How does a binder grip a surface built mostly from large, greasy side chains? The site on this target, a DUF4188 domain-containing protein from Bacillales, mixes tryptophans, phenylalanines and leucines with a few polar groups. Covering such a surface displaces water, but the shapes must fit, and buried polar atoms need partners.

The target: MAAIHKGRYSAQIEGEFVVFIIGMRINWLWAIHKWLPVFNAMGPMIKELYQNPDTGFLGTEFMLNWRGVTLLQYWRSYDELEKYARGGLHLEAWKRFNTSIGSDGSVGIYHETYKAQSGSYETIYANMPKFGLAKVSSHVPSTGGMATSRRRMGGENEPAVETPQNP

The starting binder, a nanobody: EVQLVESGGGLVQPGGSLRLSCAASGSTFGIFLKAWYRQAPGKGRELVAGILVSGETFYADSVKGRFTISRDNAKNTLYLQMNSLRPEDTAVYYCAFIKIHEELIKAVLYWGQGTLVTVSS

Predicted structure:
Amino acid sequence: MAAIHKGRYSAQIEGEFVVFIIGMRINWLWAIHKWLPVFNAMGPMIKELYQNPDTGFLGTEFMLNWRGVTLLQYWRSYDELEKYARGGLHLEAWKRFNTSIGSDGSVGIYHETYKAQSGSYETIYANMPKFGLAKVSSHVPSTGGMATSRRRMGGENEPAVETPQNP
Amino acid sequence: EVQLVESGGGLVQPGGSLRLSCAASGSTFGIFLKAWYRQAPGKGRELVAGILVSGETFYADSVKGRFTISRDNAKNTLYLQMNSLRPEDTAVYYCAFIKIHEELIKAVLYWGQGTLVTVSS
């Protein structure tokens, strides 16, 4: 059950972390027998991650789009992400993709990995449940020194429009 | 769960037309893809046509230009307009929906019970 937090909030996390974007694209819509197994490999891998908190996995968001899915994942460090990627269910899914599904171009897979730390990111959530980084870090009102995107990045300016108080 | 009920099958002469309907009920939130399959006697079930949540459609080569898939989201109904029917189109036609269970990160394929289409003189 998602609780909506009315007003404006921001999320911050101490130290470095990694944003890992991973997904699949259905290139051949008719080839359901090819892409359905790729989709259905994701659930078990995410379940394994939540059951093993020492991996460095912090949390994920699942996003369905027109031609596939994207998972937005937060990790404590790149080294921990890399260790996960080299074994377990991820390795098994990758092997299955290479041997039975991925050679004909019917399904695409991708990822992007970004290291982040203080000063290199900012967040804002208005009338949202905890989402993304806010699910795995602080969740504080966006006030005073944190009222603008530039301030949340470590810079200075003033809001172009006065920020309403939270309820 | 999703329940699917097909209708509109029957006996038709070659060159004729039929319109199949699939009424969906139950928990229809999260349907990603809707499709028609068919199964001829002694053969496996094969994809005929599909429509993605985006509205994008696709068809088997054997039916392109003759069959049209469409939907009415307000009525939770999927349609298959079948024109220029041929004896080889004779089959039981099945409606299928793929539902995404976001909390489980799982895609499940639901089937109807089928409706018979017979194309013969």
């Amino acid at each position: 059950m998602a609780a909506i937090h009315k007003g404006r909030y921001s999320a911050q996390i101490e130290g470095e972390f990694v944003v890992f974007i991973i997904g699949m694209r259905i290139n051949w819509l008719w080839a359901i027998h090819k892409w359905l197994p790729v989709f259905n490999a994701m659930g078990p891998m995410i379940k394994e991650l939540y059951q093993n908190p020492d991996t460095g996995f912090l949390g994920t968001e699942f996003m369905l789009n027109w031609r596939g899915v994207t998972l937005l994942q937060y990790w404590r460090s790149y080294d921990e992400l890399e260790k996960y990627a080299r074994g377990g269910l991820h390795l098994e899914a990758w092997k299955r993709f290479n041997t039975s599904i991925g050679s004909d171009g019917s399904v695409g897979i991708y990822h992007e990995t970004y290291k982040a730390q203080s000063g290199s990111y900012e967040t804002i959530y208005a009338n949202m449940p905890k989402f993304g980084l806010a699910k795995v870090s602080s969740h504080v009102p966006s006030t005073g020194g944190m009222a603008t995107s530039r301030r949340r990045m470590g810079g200075e300016n003033e809001p172009a429009v006065e920020t309403p108080q939270n309820p | 769960e999703v329940q699917l009920v097909e209708s509109g099958g029957g006996l038709v002469q070659p060159g004729g037309s039929l319109r199949l309907s699939c009424a969906a009920s139950g928990s229809t939130f999260g349907i990603f893809l809707k499709a028609w399959y068919r199964q001829a006697p002694g053969k496996g079930r094969e994809l005929v046509a599909g429509i993605l949540v985006s509205g994008e459609t696709f068809y088997a080569d054997s039916v392109k230009g003759r069959f049209t898939i469409s939907r009415d989201n307000a009525k939770n109904t999927l349609y298959l307009q079948m024109n220029s029917l041929r004896p080889e189109d004779t089959a039981v036609y099945y409606c299928a929906f793929i539902k995404i269970h976001e909390e489980l990160i799982k895609a499940v394929l639901y089937w109807g019970q089928g409706t018979l289409v017979t194309v013969s003189s």

Residues are numbered sequentially along each chain, not by an antibody convention. All structures, and all verdicts on whether binding rises, falls or holds, are computed rather than measured.

Is the pair of binder replacements Phe58Gln and Ala107Leu an upgrade? No, a predicted downgrade from the start. In CDR2, Gln58 keeps the phenylalanine's contact with target Trp30 and adds a hydrogen bond to the target's Leu29 backbone. In CDR3, Leu107 retains contact with target Phe39 and Asn40 and reaches Leu36. However, binder Glu102 leaves target Phe62, and binder Ile105 leaves target Met42, so the local gains may come at the expense of fit elsewhere.

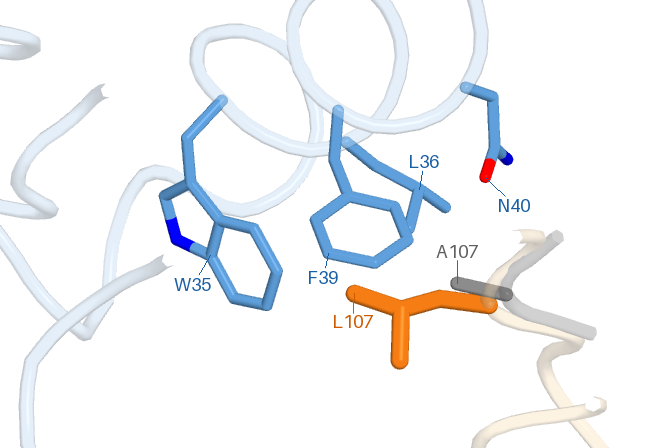
Ala107Leu beside target Trp35, Leu36, Phe39 and Asn40, with the old side chain gray, the new one orange and target residues blue. The close-ups each come from a single predicted structure, whose polar contacts are dashed; some don't hold up in repeat predictions, and the text doesn't count them.

Is Leu33Val harmful or helpful to the complex? Harmful, by prediction. The binder's CDR1 leucine rests against target Ile32 and Trp35, whereas valine touches Trp30 instead. Both are hydrophobic, so the leucine's length and shape probably matter.

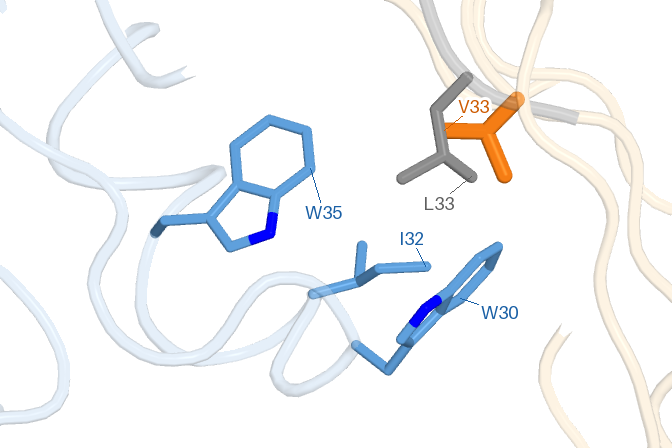
Leu33Val with target Trp30, Ile32 and Trp35.

Would the Ile100His variant bind less well than the best design so far? Yes, it is expected to. The CDR3 isoleucine contacts target Phe39, and histidine extends this to Phe62 and Leu64, while binder Glu102 and Ile105 lose target Phe62 and Met42, respectively. A polar ring may be a poor guest among these nonpolar side chains, even when it touches more of them.

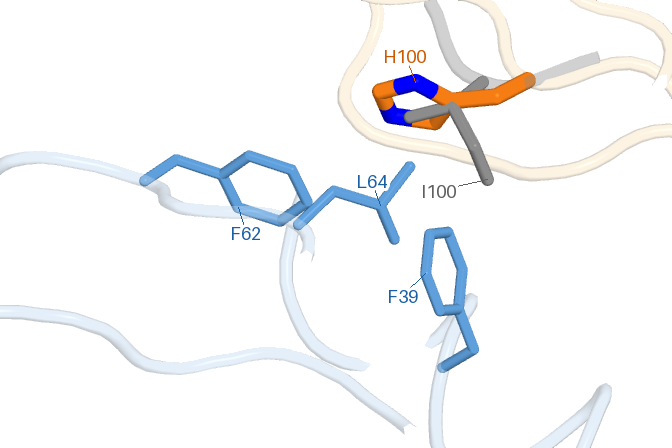
Ile100His with target Phe39, Phe62 and Leu64.

Does the Glu56Asp variant bind more tightly? No, in the model it binds about as tightly. The CDR2 glutamate has no stable contact, and aspartate only grazes target Trp66. Shortening a side chain that does little, while keeping its charge, plausibly changes little.

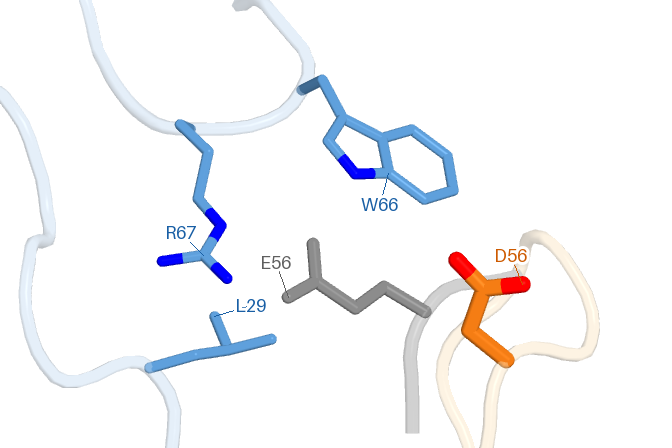
Glu56Asp near target Leu29, Trp66 and Arg67.

Will the target be bound less tightly after Val53Tyr? No, more tightly, according to the prediction. Valine at this CDR2 position makes no lasting contact. Tyrosine lies against target Leu64, Asn65 and Trp66 and forms hydrogen bonds to the backbone of the latter two. A ring bearing a polar group seems to suit this mixture of greasy surface and accessible backbone. This becomes the best design so far.

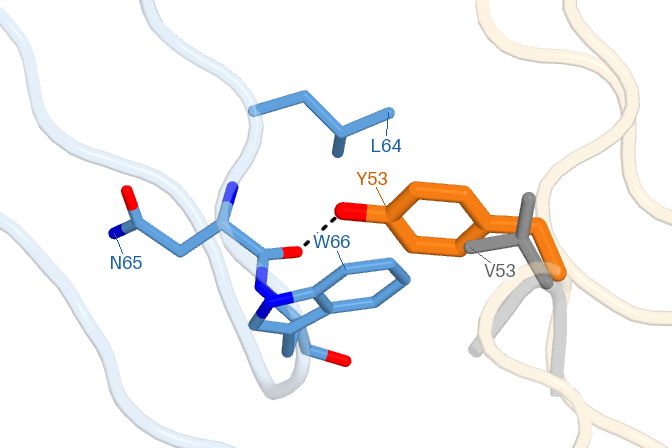
Val53Tyr with target Leu64, Asn65 and Trp66.

What is the predicted binding consequence of Tyr53His with Ile105Met? Negligible. His53 gives up the tyrosine's contacts. In CDR3, Met105 keeps target Ile46 and Phe62 but loses the isoleucine's packing against Met42 and Gly43 and its backbone hydrogen bond to Gly43. The contacts do not explain why these losses cost so little, and they caution against treating the tyrosine's hydrogen bonds as essential. Tyr53 and Ile105 stay.

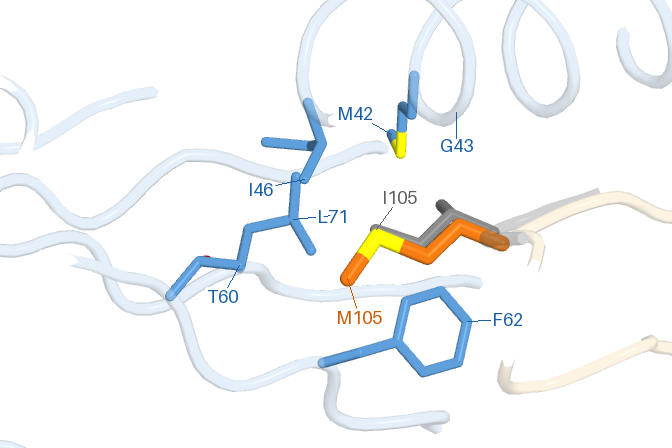
Ile105Met with target Met42, Gly43, Ile46, Thr60, Phe62 and Leu71.

Is the combination of Phe32Leu, Ile100Val and Ile105Gly an upgrade? No, it is modelled as a downgrade from the Tyr53 design. In CDR1, Leu32 keeps target Leu64 but trades Ile26 and Trp35 for Phe39. Val100 holds Phe39 but, unlike isoleucine in this design, misses Phe62 and Leu64. Gly105 has no side chain to cover target Met42, Ile46 and Phe62. Lost hydrophobic bulk is a likely cause, though no single replacement can be blamed.

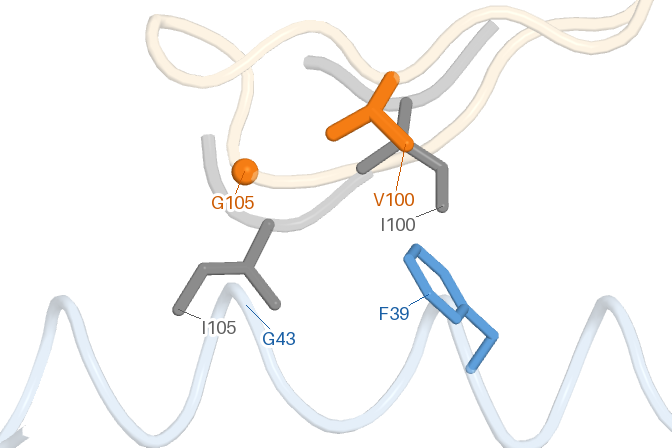
Ile105Gly and Ile100Val near target Phe39 and Gly43, with the old binder laid onto the new pose.

Are Leu33Phe, Ser54Leu and Ile98Leu together harmful or helpful? They are computed to be harmful. Binder Leu33 and the CDR3 residue Ile98 each contact target Ile32 and Trp35; afterward, Phe33 keeps only Ile32 and Leu98 only Trp35. Leu54 touches target Trp66 as serine did, but binder Tyr53 stops packing against it. All the new side chains are greasy, which suggests a problem of shape.

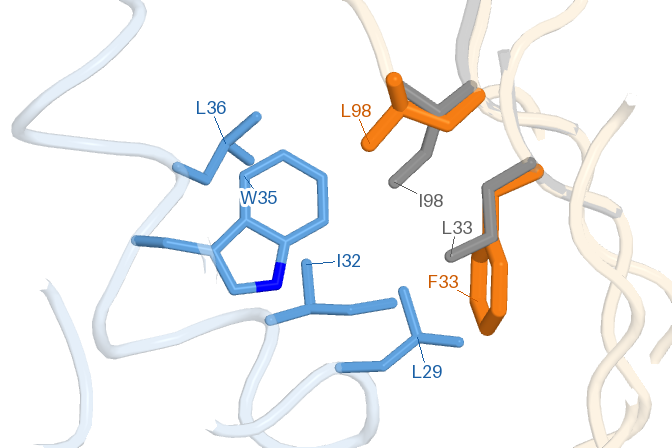
Ile98Leu and Leu33Phe with target Leu29, Ile32, Trp35 and Leu36.

Would the Glu56Met variant bind less well than the best design so far? No, the prediction is about as well. In the Tyr53 design, Glu56 touches target Leu29 and forms a salt bridge with target Arg67. Methionine keeps only the Leu29 contact, and binder Leu33 slips off target Trp35. The salt bridge appears dispensable, perhaps because water competes for its charges. The replacement is not adopted here.

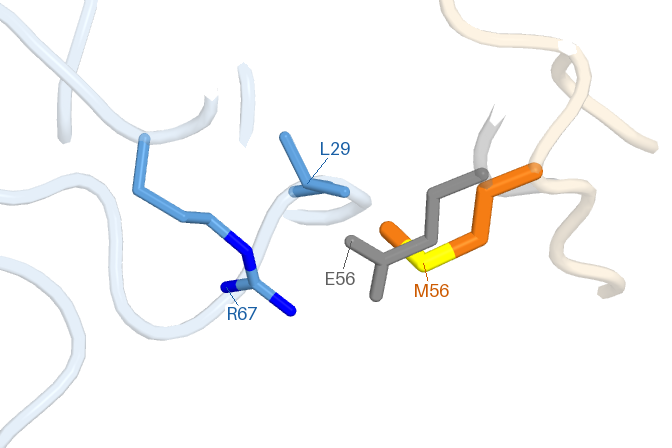
Glu56Met with target Leu29 and Arg67.

Does the variant with Phe32Ile, Tyr53Arg and Ile98His bind more tightly? No, it is predicted to bind far less tightly. It cannot be placed reliably on the target, so its new contacts are unknown. The replaced residues cover target Ile26, Ile32, Trp35 and the stretch from Leu64 to Trp66. Removing aromatic rings while adding charge and polarity may disturb too much of that cover at once.

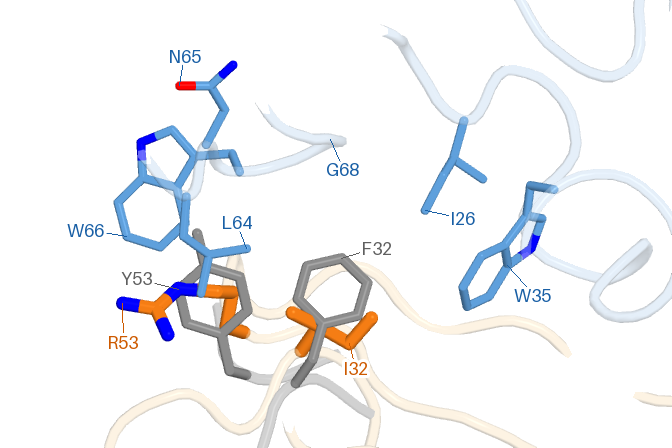
Phe32Ile and Tyr53Arg with target Ile26, Trp35, Leu64, Asn65, Trp66 and Gly68.

Will the target be bound less tightly after Leu33Glu? Yes, much less tightly in the model. Where leucine nestles against target Ile32 and Trp35, glutamate merely brushes them and Leu29. None of these side chains can offset a negative charge, so the carboxylate probably resists leaving water.

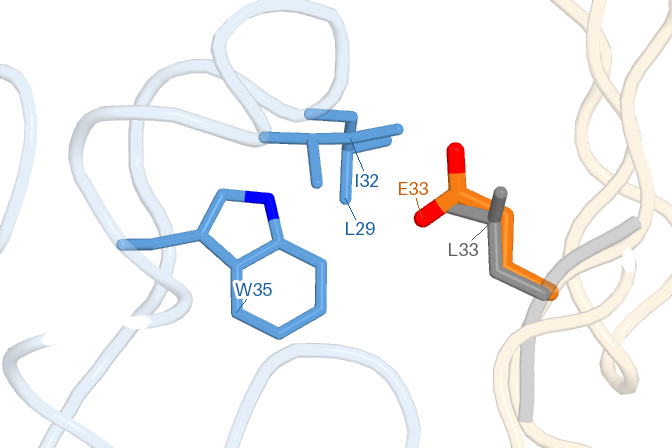
Leu33Glu with target Leu29, Ile32 and Trp35.

What verdict describes the expected effect of Lys106Thr with Ala107Ser on binding? Decline. Thr106, like lysine, only skims target Phe39 and Asn40. Ser107 still touches Phe39 and hydrogen-bonds to Asn40, as alanine did through its backbone. The larger changes lie elsewhere: binder Ile98 loses target Ile32 and Trp35, and binder Tyr53 stops packing on target Trp66. A shift in how the loops sit may be responsible.

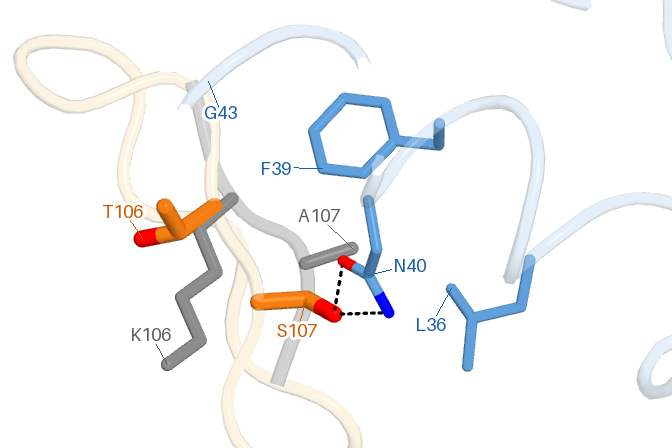
Ala107Ser and Lys106Thr with target Leu36, Phe39, Asn40 and Gly43.

Is the combination of Glu56Met, Ile98Val and Leu104Glu an upgrade? Yes, a predicted upgrade. Met56 leaves target Leu29 and Arg67 for Trp66, which binder Phe32 and Leu52 now also contact. Val98 keeps target Ile32 but not Trp35, and Glu104, like leucine, scarcely meets target Gly43. Framework Tyr37 gains a hydrogen bond to the target's Trp30 backbone. Closer packing around Trp66 may help, but Glu56Met alone was neutral, and the credit cannot be divided. All three carry forward in the best design so far.

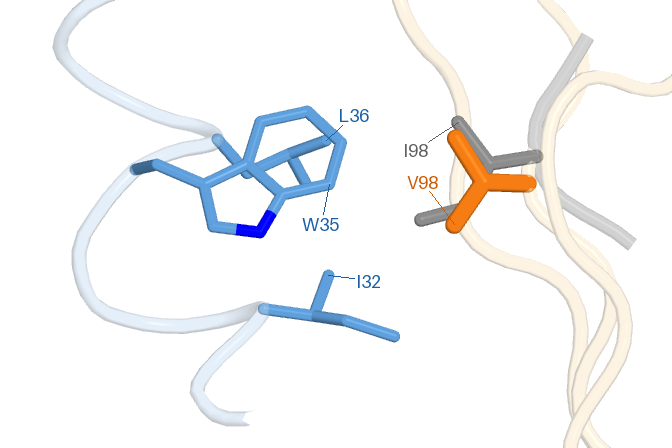
Ile98Val with target Ile32, Trp35 and Leu36.

Is Ile100Thr harmful or helpful to the complex? Harmful, the calculation suggests. Both side chains touch target Phe39 and Leu64, so the contacts alone do not explain it. Threonine branches like isoleucine but is smaller and carries a hydroxyl; as with histidine, polarity seems unwelcome here.

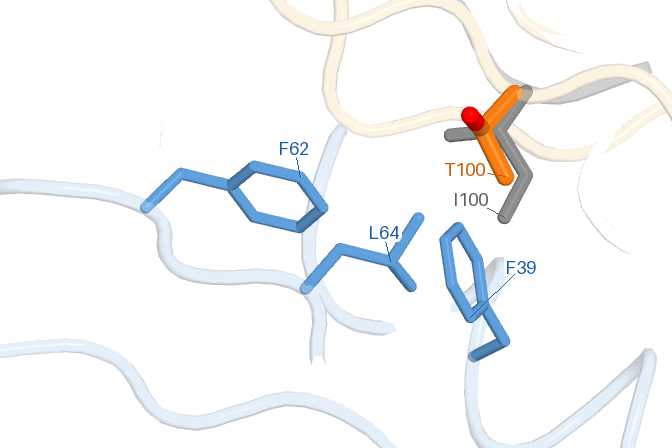
Ile100Thr with target Phe39, Phe62 and Leu64.

Would the variant with Ser54Thr and Phe58Tyr bind less well? No, it is predicted to bind better. In the best design so far, neither Ser54 nor Phe58 holds a steady contact. Thr54 lightly touches target Trp66, Tyr58 packs against target Trp30, and binder Phe32 picks up target Ile26. Restoring an aromatic partner for Trp30 is a plausible benefit, although neither replacement is tested alone. Both are kept.

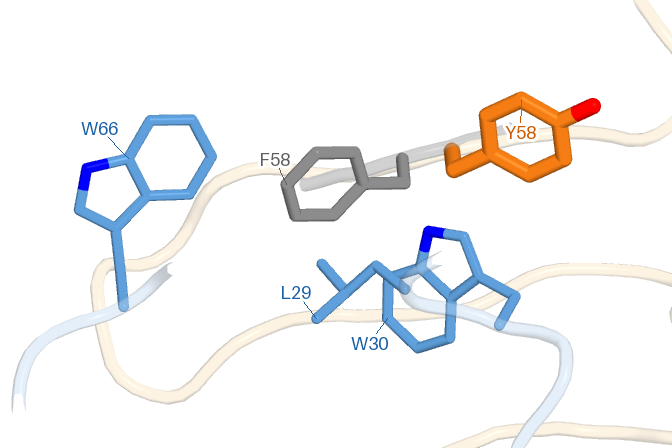
Phe58Tyr with target Leu29, Trp30 and Trp66.

That last design is the best overall. It carries Val53Tyr, Ser54Thr, Glu56Met, Phe58Tyr, Ile98Val and Leu104Glu, has a confidently modelled interface, and is predicted to bind far better than the start.

Its sequence: EVQLVESGGGLVQPGGSLRLSCAASGSTFGIFLKAWYRQAPGKGRELVAGILYTGMTYYADSVKGRFTISRDNAKNTLYLQMNSLRPEDTAVYYCAFVKIHEEEIKAVLYWGQGTLVTVSS

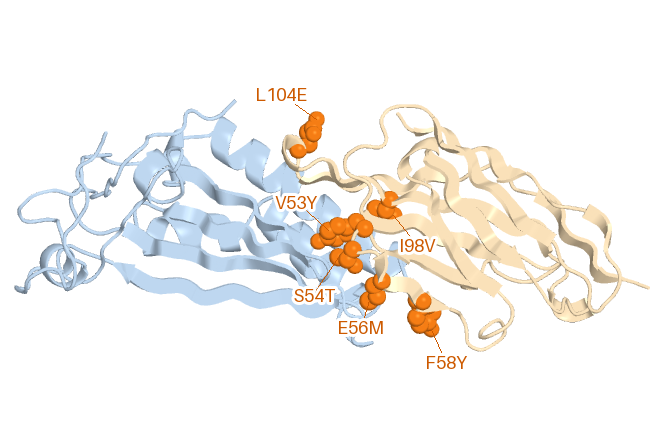
The final complex, with the target pale blue, the binder pale orange and side chains that differ from the start as orange spheres.

What, then, does this target want? The predictions favor well-fitted hydrophobic cover for its loop tryptophans. Binder Phe32, Leu52, Tyr53 and Met56 gather around target Trp66, with Phe32 also reaching Ile26, Leu29, Trp35 and Leu64. Binder Leu33, Leu47 and Tyr58 meet target Trp30. Tyrosines at binder positions 37 and 53 add hydrogen bonds to the target backbone.

In CDR3, the predictions favor aliphatic side chains: Val98 against target Ile32, Ile100 against Phe39 and Leu64, a small Ala107 against Phe39, and a bulky residue at 105 against Ile46 and Phe62. Binder position 56 tolerates acidic or nonpolar side chains, and peripheral 104 can carry a charge. The predictions argue against shortening binder Leu33 and especially against charging it, against polar residues at 100, and against shrinking several hydrophobic side chains at once.